A tyrosine projects from one helix of the XkdN-like phage tail assembly chaperone (TAC) of Megasphaera, amid a surface of aliphatic, small polar and charged side chains. This site was the target of a 118-residue nanobody. All structures and outcomes described here were computed, with each effect inferred by comparing predicted complexes, and none was measured.

Target sequence: MNLVDALLAADADKITAKQTEDYEVKRLSKLLGVPFILHLQEIKFRRIKELQDMATKRKKGRAPEVDYMELAASCLAEGIANEEFNDPRVLKRFKATTKEDLFTKILTSGEVTKISEKIGDLSGMDKSEEEFEEVKN

Starting nanobody: QVQLVESGGGLVQPGGSLRLSCAASGFTFSEYMMNWYRQVPGQGLEWVTSIDFLYFKDYADSVKGRFTVSRDNPKSTVSLQMNSLKPEDTGVYYCMAQDAQDKNEKHWGQGTQVTVSS

Structure prediction before any mutation:
């Protein structure tokens, strides 16, 4: 069976389903006295590329200039599925205008970094080309 | 103490391949954008490729389709696979780590020589 036949026979919904994982922010759980659990989800390649492009300034012949905090915050907003962070009362309580803004205010820089990395892992972005190609040296 | 050490350079004939590696230590590797630059004889320092913390890659036009950058965060390494090498690719290749949160914080390696010659 060739690749085309396999793709045509496959269950498309299973192939395109988002990877998910629950992630506890232990610091906030302790402070709040209730489990603070983020429902992390995969960001599909096309969307994550759009987020990167929005956070990146490019000039021909020069290294891209990436606003890391903007990119990380956008990844959190897209990769955290919890609906409670859309609640206007929560946003107002922390003087935030968006989920992105909220997360930068309630999470430490280390937490933002770790959670963004986990969302990247779920999105398959941590896999090296070596996993897809074995190159003998 | 921050350290970047490049390896894998050498002499290769045109059309050949090399794989460069950069081993990093002394910082949280996953928080840095990793870059390759080269110093080509008779020219200034030239940006070659970058890979960010989400593994998105950018390439200079002169190397697109021939070079592939990758990173292995658990091993704190970035690699550059260079295929279809041309004499114009001759130079010293430098690994550079740029802190995503402080754009002025850049760390450079010592470089590795790549020579493409008949």
């Amino acid at each position: 069976m060739n690749l085309v036949d396999a793709l045509l026979a496959a269950d498309a919904d299973k192939i395109t389903a988002k990877q998910t994982e629950d992630y506890e922010v232990k610091r906030l759980s302790k402070l709040l006295g209730v489990p603070f659990i983020l429902h992390l989800q995969e960001i599909k390649f096309r969307r994550i590329k759009e987020l990167q492009d929005m956070a990146t300034k490019r000039k021909k012949g020069r290294a891209p200039e990436v606003d890391y905090m903007e990119l990380a915050a956008s990844c959190l907003a897209e990769g955290i599925a919890n609906e409670e962070f859309n609640d206007p009362r929560v946003l107002k309580r922390f003087k935030a205008t968006t989920k992105e803004d909220l997360f930068t205010k309630i999470l430490t820089s280390g937490e933002v970094t770790k959670i963004s990395e986990k969302i990247g892992d779920l999105s398959g972005m941590d896999k090296s080309e070596e996993e897809f190609e074995e190159v003998k040296n | 103490q921050v350290q970047l050490v490049e390896s894998g350079g050498g002499l290769v004939q045109p059309g050949g391949s090399l794989r460069l590696s950069c081993a990093a230590s002394g910082f949280t590797f996953s928080e840095y954008m990793m870059n390759w630059y080269r110093q080509v004889p008779g020219q200034g320092l030239e940006w070659v490729t970058s890979i960010d913390f989400l593994y998105f890659k950018d390439y200079a036009d002169s190397v697109k389709g021939r070079f592939t950058v990758s990173r292995d965060n658990p091993k704190s390494t970035v690699s550059l696979q260079m295929n279809s090498l041309k004499p114009e690719d001759t130079g010293v290749y430098y690994c550079m780590a740029q802190d995503a949160q402080d754009k002025n914080e850049k760390h450079w390696g010592q470089g590795t020589q790549v020579t493409v010659s008949s």

Residues are numbered sequentially along each chain, not by an antibody convention. In the starting model, the binder's Phe53, Ala100 and Gln101 gathered around that tyrosine, Tyr68, while CDR2 residues 54 to 56 covered the target's Ile48, Leu71, Cys75 and Met125. Each variant was compared with the template, the best design up to that point.

The Q101E substitution was predicted to reduce binding. Gln101 of CDR3 had rested against the target's Tyr68, and the variant could not be placed with confidence. Glutamate has nearly the same shape, so the likely difficulty was a negative charge beside the aromatic ring.

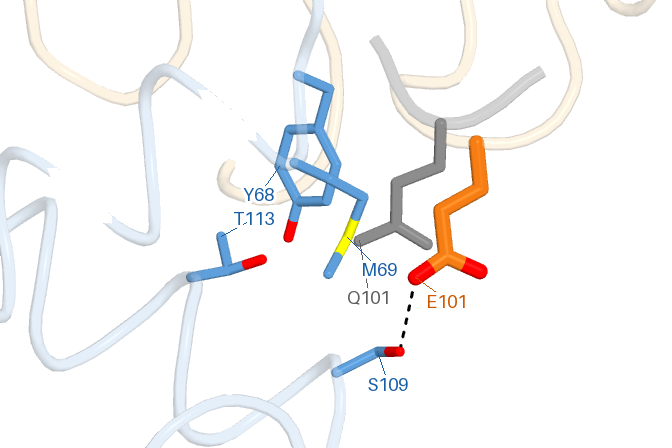
Q101E near the target's Tyr68, Met69 and Ser109, with the old side chain gray, the new one orange and target residues blue. Each close-up shows one of several predicted models, with close polar atoms joined by dashes; only those that persist from model to model count as bonds in the text.

Modelling L54Q suggested poorer binding. Leu54 had touched the target's Leu71 and Cys75, and no reliable arrangement emerged with glutamine. A long polar side chain may have been ill suited to these nonpolar neighbors.

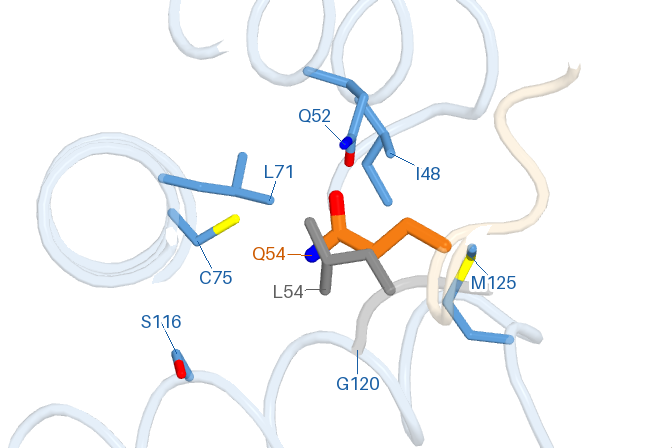
L54Q with the target's Leu71, Cys75 and Ser116.

The computed outcome of M33A/K57R was positive, and this variant became the template. In CDR1, Met33 had contacted the target's Pro64, whereas Ala33 met Tyr68, as the binder's Asp52 now did too. Position 57 gave up a salt bridge to Glu129 and only grazed Lys127. Closer seating around Tyr68 may have outweighed that loss, although neither substitution was tested alone.

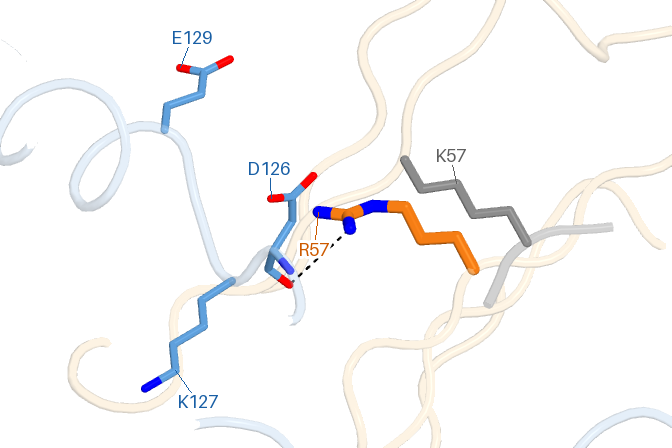
K57R beside the target's Asp126, Lys127 and Glu129.

Introducing A33G/F53S gave much looser predicted binding. Ala33 had touched Tyr68, and Phe53 had lain among the target's Tyr68, Ala72, Thr113 and Ser116. Together the substitutions stripped nonpolar surface from around the tyrosine, which could explain why no dependable complex was found.

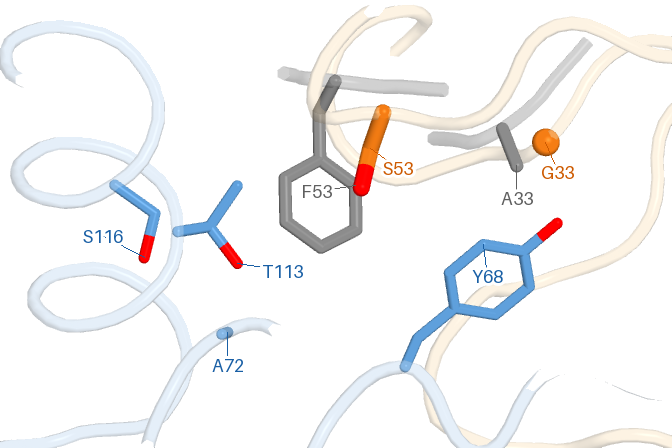
A33G/F53S with the target's Tyr68, Ala72, Thr113 and Ser116.

A100N/Q101I was an affinity-reducing change in the model. In the template, Ala100 made slight contact with the target's Tyr68, Met69 and Thr113, and Gln101 lay against Met69 and Ser109. The variant's placement was uncertain, and the loss could not be assigned to either substitution.

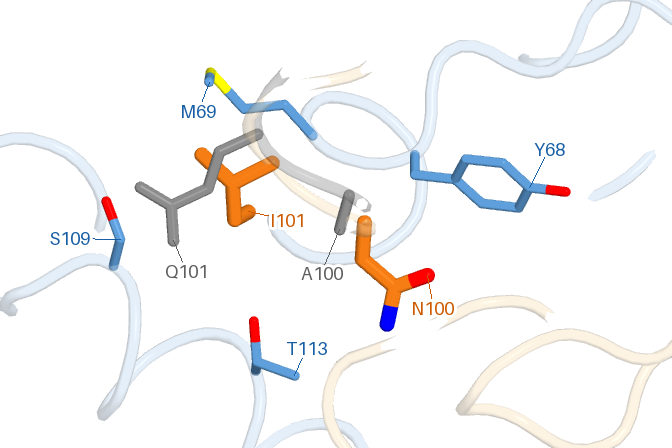
A100N/Q101I near the target's Tyr68, Met69, Ser109 and Thr113.

For F53I, predicted binding was lower, and the binder's position was no longer well defined. Isoleucine kept the hydrophobic character of Phe53, but its branched side chain probably could not reproduce the fit of a flat ring between the target's Tyr68 and Thr113.

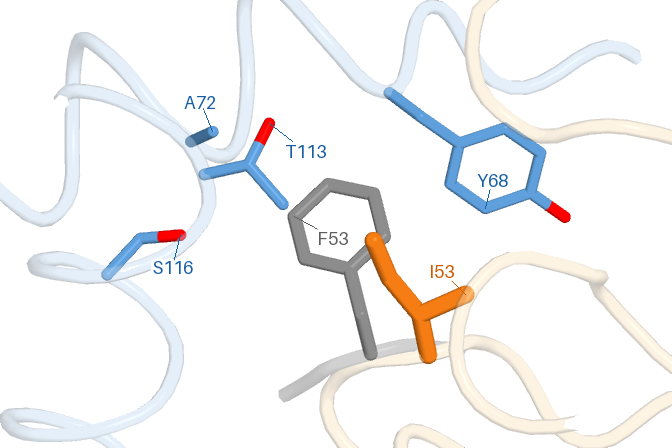
F53I among the target's Tyr68, Ala72, Thr113 and Ser116.

Y55F was predicted to do essentially nothing to binding, so Tyr55 stayed. Phenylalanine lost the hydrogen bond to the target's Glu117 but preserved the contacts with Met125 and Asp126. The hydroxyl apparently contributed little, as is common where water can take over a hydrogen bond.

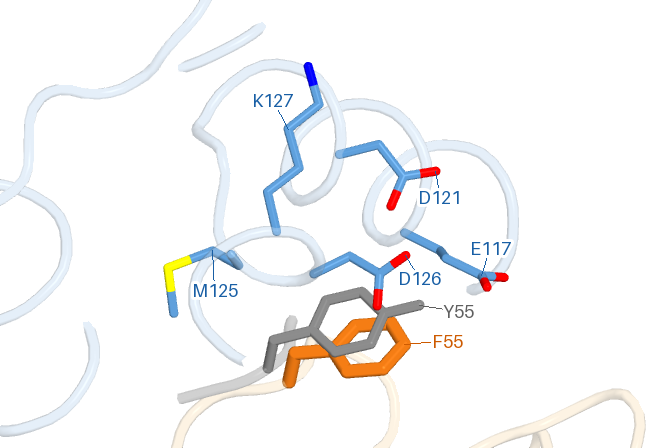
Y55F with the target's Glu117, Met125 and Asp126.

The calculation for D58E suggested unchanged binding, and it was not adopted. Either acid on the binder formed a salt bridge with the target's Arg58. The longer glutamate also reached Pro64, without evident benefit.

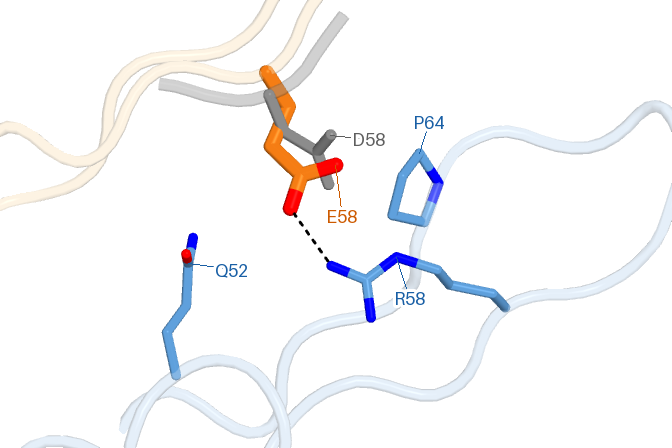
D58E with the target's Arg58 and Pro64.

Against the template, the computed outcome of L54W/R57S was strongly negative, with no trustworthy binding mode. Leu54 had fitted among the target's Leu71, Cys75 and Ser116, while Arg57 had only brushed Lys127. Crowding by tryptophan was a plausible cause, but the loss of arginine may also have mattered.

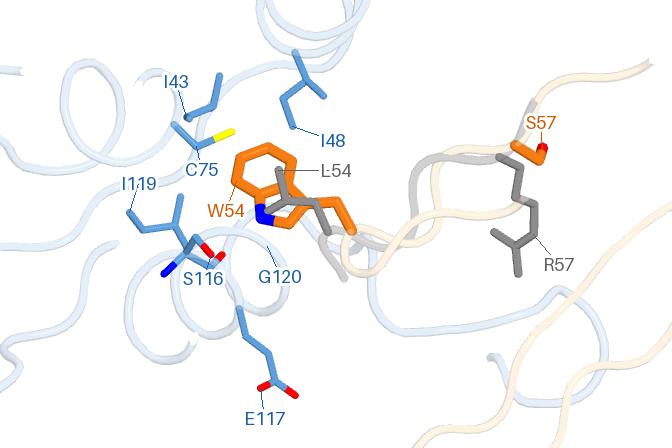
L54W/R57S with the target's Ile48, Cys75, Ser116 and Gly120.

With F53Y, the model gave looser binding and could not settle on an orientation. Tyrosine added only a hydroxyl to the ring of Phe53. The space bounded by the target's Tyr68, Ala72, Thr113 and Ser116 may have offered that group neither room nor a well-placed partner.

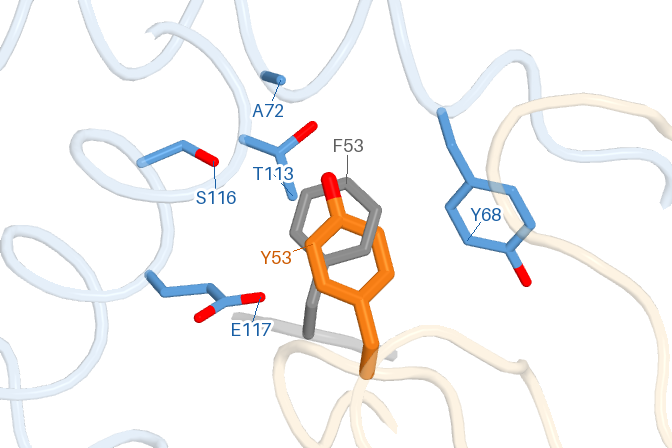
F53Y among the target's Tyr68, Ala72, Thr113 and Ser116.

L54Y was predicted to be an affinity-reducing change. Leucine's contacts with the target's Leu71, Cys75 and Ser116 gave way to an uncertain complex. As a single substitution, it strengthened the inference that position 54 had little room for a large ring.

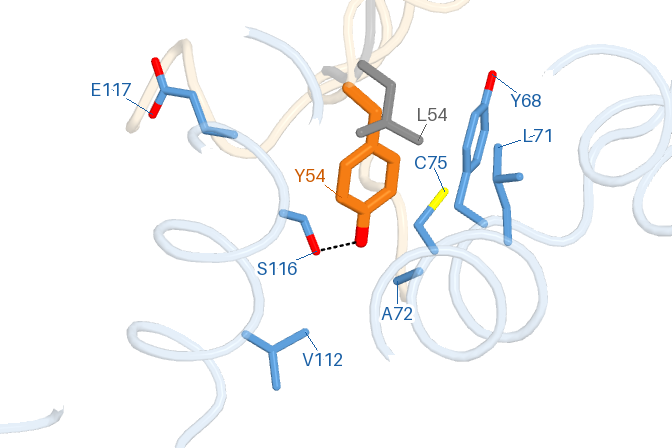
L54Y near the target's Leu71, Cys75 and Ser116.

For L54Y/R57K, predicted binding was far lower, again without a credible placement. The loss exceeded that of L54Y alone, suggesting that arginine served better than lysine at 57 in this background. Its faint contact with the target's Lys127 did not explain why.

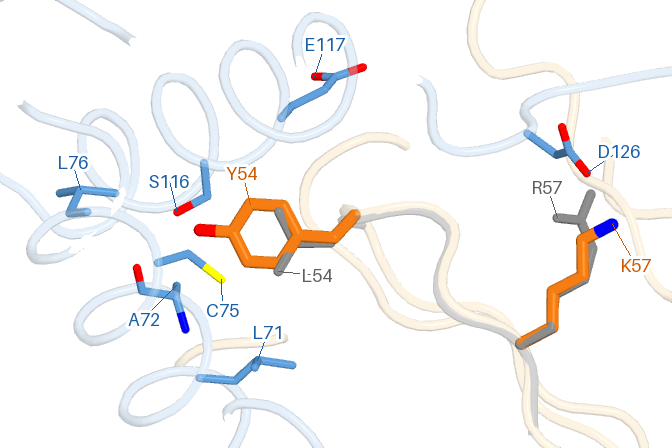
L54Y/R57K laid onto the earlier design's pose, with the target's Leu71, Cys75, Ser116 and Asp126.

L54S was predicted to enhance binding and became the template. Serine relinquished leucine's contacts with Leu71 and Cys75 but hydrogen-bonded to both the side chain and backbone of the target's Ser116. The binder's Phe56 left Lys49 and took up Leu71, Tyr55 reached Gly120, and the backbone of Arg57 bonded to the target's Gln52. A short polar residue apparently let CDR2 settle in a way that glutamine and the large rings had not.

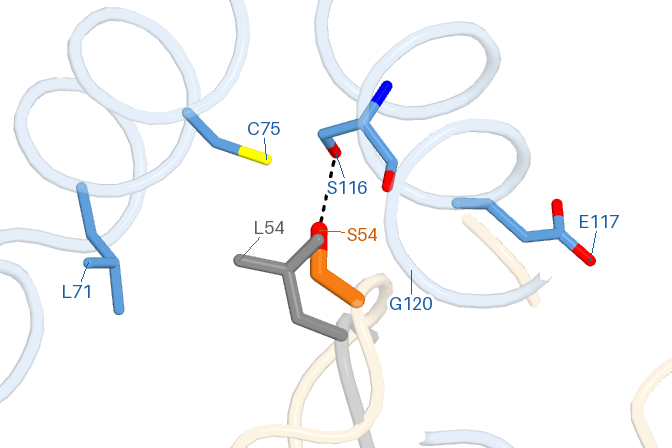
L54S with the target's Leu71, Cys75 and Ser116.

Modelling F53L/A100G suggested much poorer binding and yielded no convincing complex. Phe53 had contacted the target's Tyr68 and Thr113, and Ala100 had touched Met69. The result agreed with a need for phenylalanine at 53, though glycine also removed a methyl group and could have loosened CDR3.

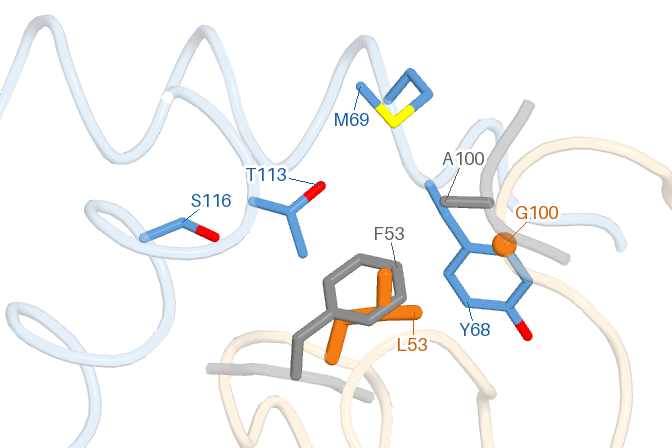
F53L/A100G with the target's Tyr68, Met69 and Thr113.

The computed outcome of A33F was strongly negative, and the variant's orientation was unresolved. Ala33 already touched the target's Tyr68, so a rigid phenyl ring probably had nowhere to go without pushing the partners apart.

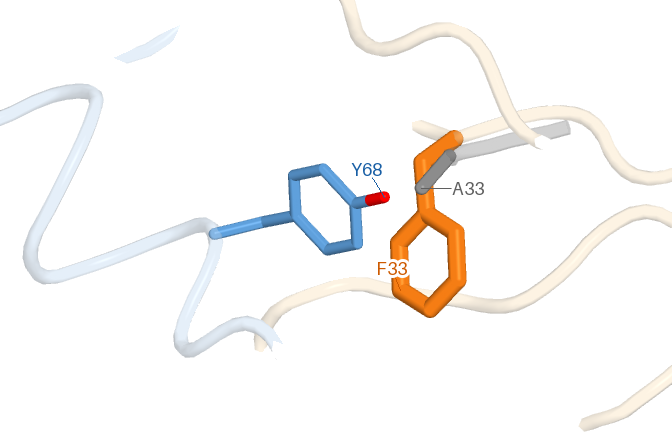
A33F beside the target's Tyr68.

Introducing Y55R/A100Y gave tighter predicted binding, and both substitutions were kept. Tyr55 had lain along the target's Glu117, Gly120, Met125 and Asp126 and hydrogen-bonded to Asp121; Arg55 formed salt bridges with Glu117 and Asp121 while retaining Met125. Where Ala100 had touched only Met69, Tyr100 spread across Tyr68, Met69, Ala72, Ser109, Val112 and Thr113. The binder's Phe56 gained Cys75, and Ser54 kept its bond to the backbone of Ser116 but lost the one to its side chain. Charge pairing and broader packing were both plausible gains, and their shares could not be separated.

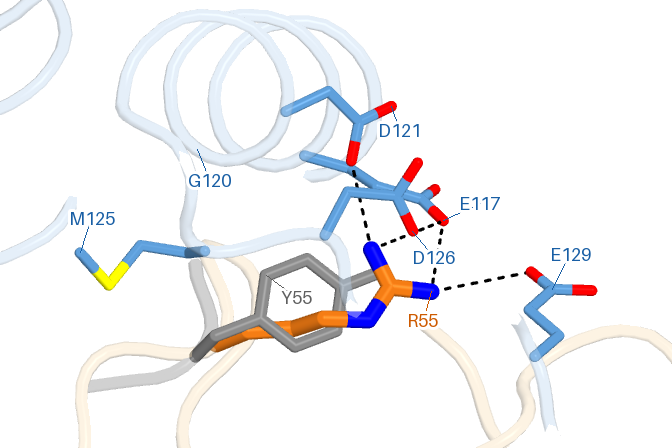
Y55R with the target's Glu117, Asp121 and Met125.

This variant, M33A/L54S/Y55R/K57R/A100Y relative to the start, was the best overall. Its modelled interface was confident, and its predicted binding was far better than that of the starting nanobody.

Final nanobody: QVQLVESGGGLVQPGGSLRLSCAASGFTFSEYAMNWYRQVPGQGLEWVTSIDFSRFRDYADSVKGRFTVSRDNPKSTVSLQMNSLKPEDTGVYYCMAQDYQDKNEKHWGQGTQVTVSS

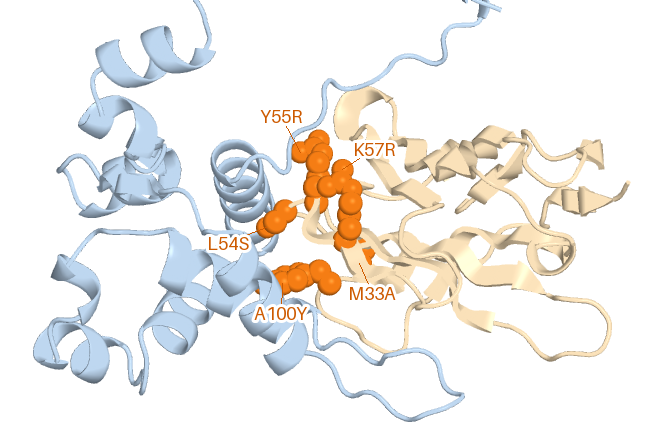
The final complex, with the target pale blue, the binder pale orange and the side chains that differ from the start shown as orange spheres.

On this target, the predictions favored a close fit around Tyr68, with alanine at binder position 33, phenylalanine at 53 and tyrosine at 100. They favored serine at 54 to bond with Ser116, while the unvaried Phe56 covered Ile48, Leu71, Cys75 and Met125. The preferred design also matched the surrounding charges, with Arg55 facing Glu117 and Asp121, and either acid at 58 facing the target's Arg58. It kept Arg57, and a neutral Gln101 that hydrogen-bonded to Ser109. Support for Ala33, Arg55, Arg57 and Tyr100 came largely from paired substitutions. The predictions disfavored large rings at 33 or 54, glutamine at 54, a negative charge at 101, and every tested replacement of Phe53, even tyrosine.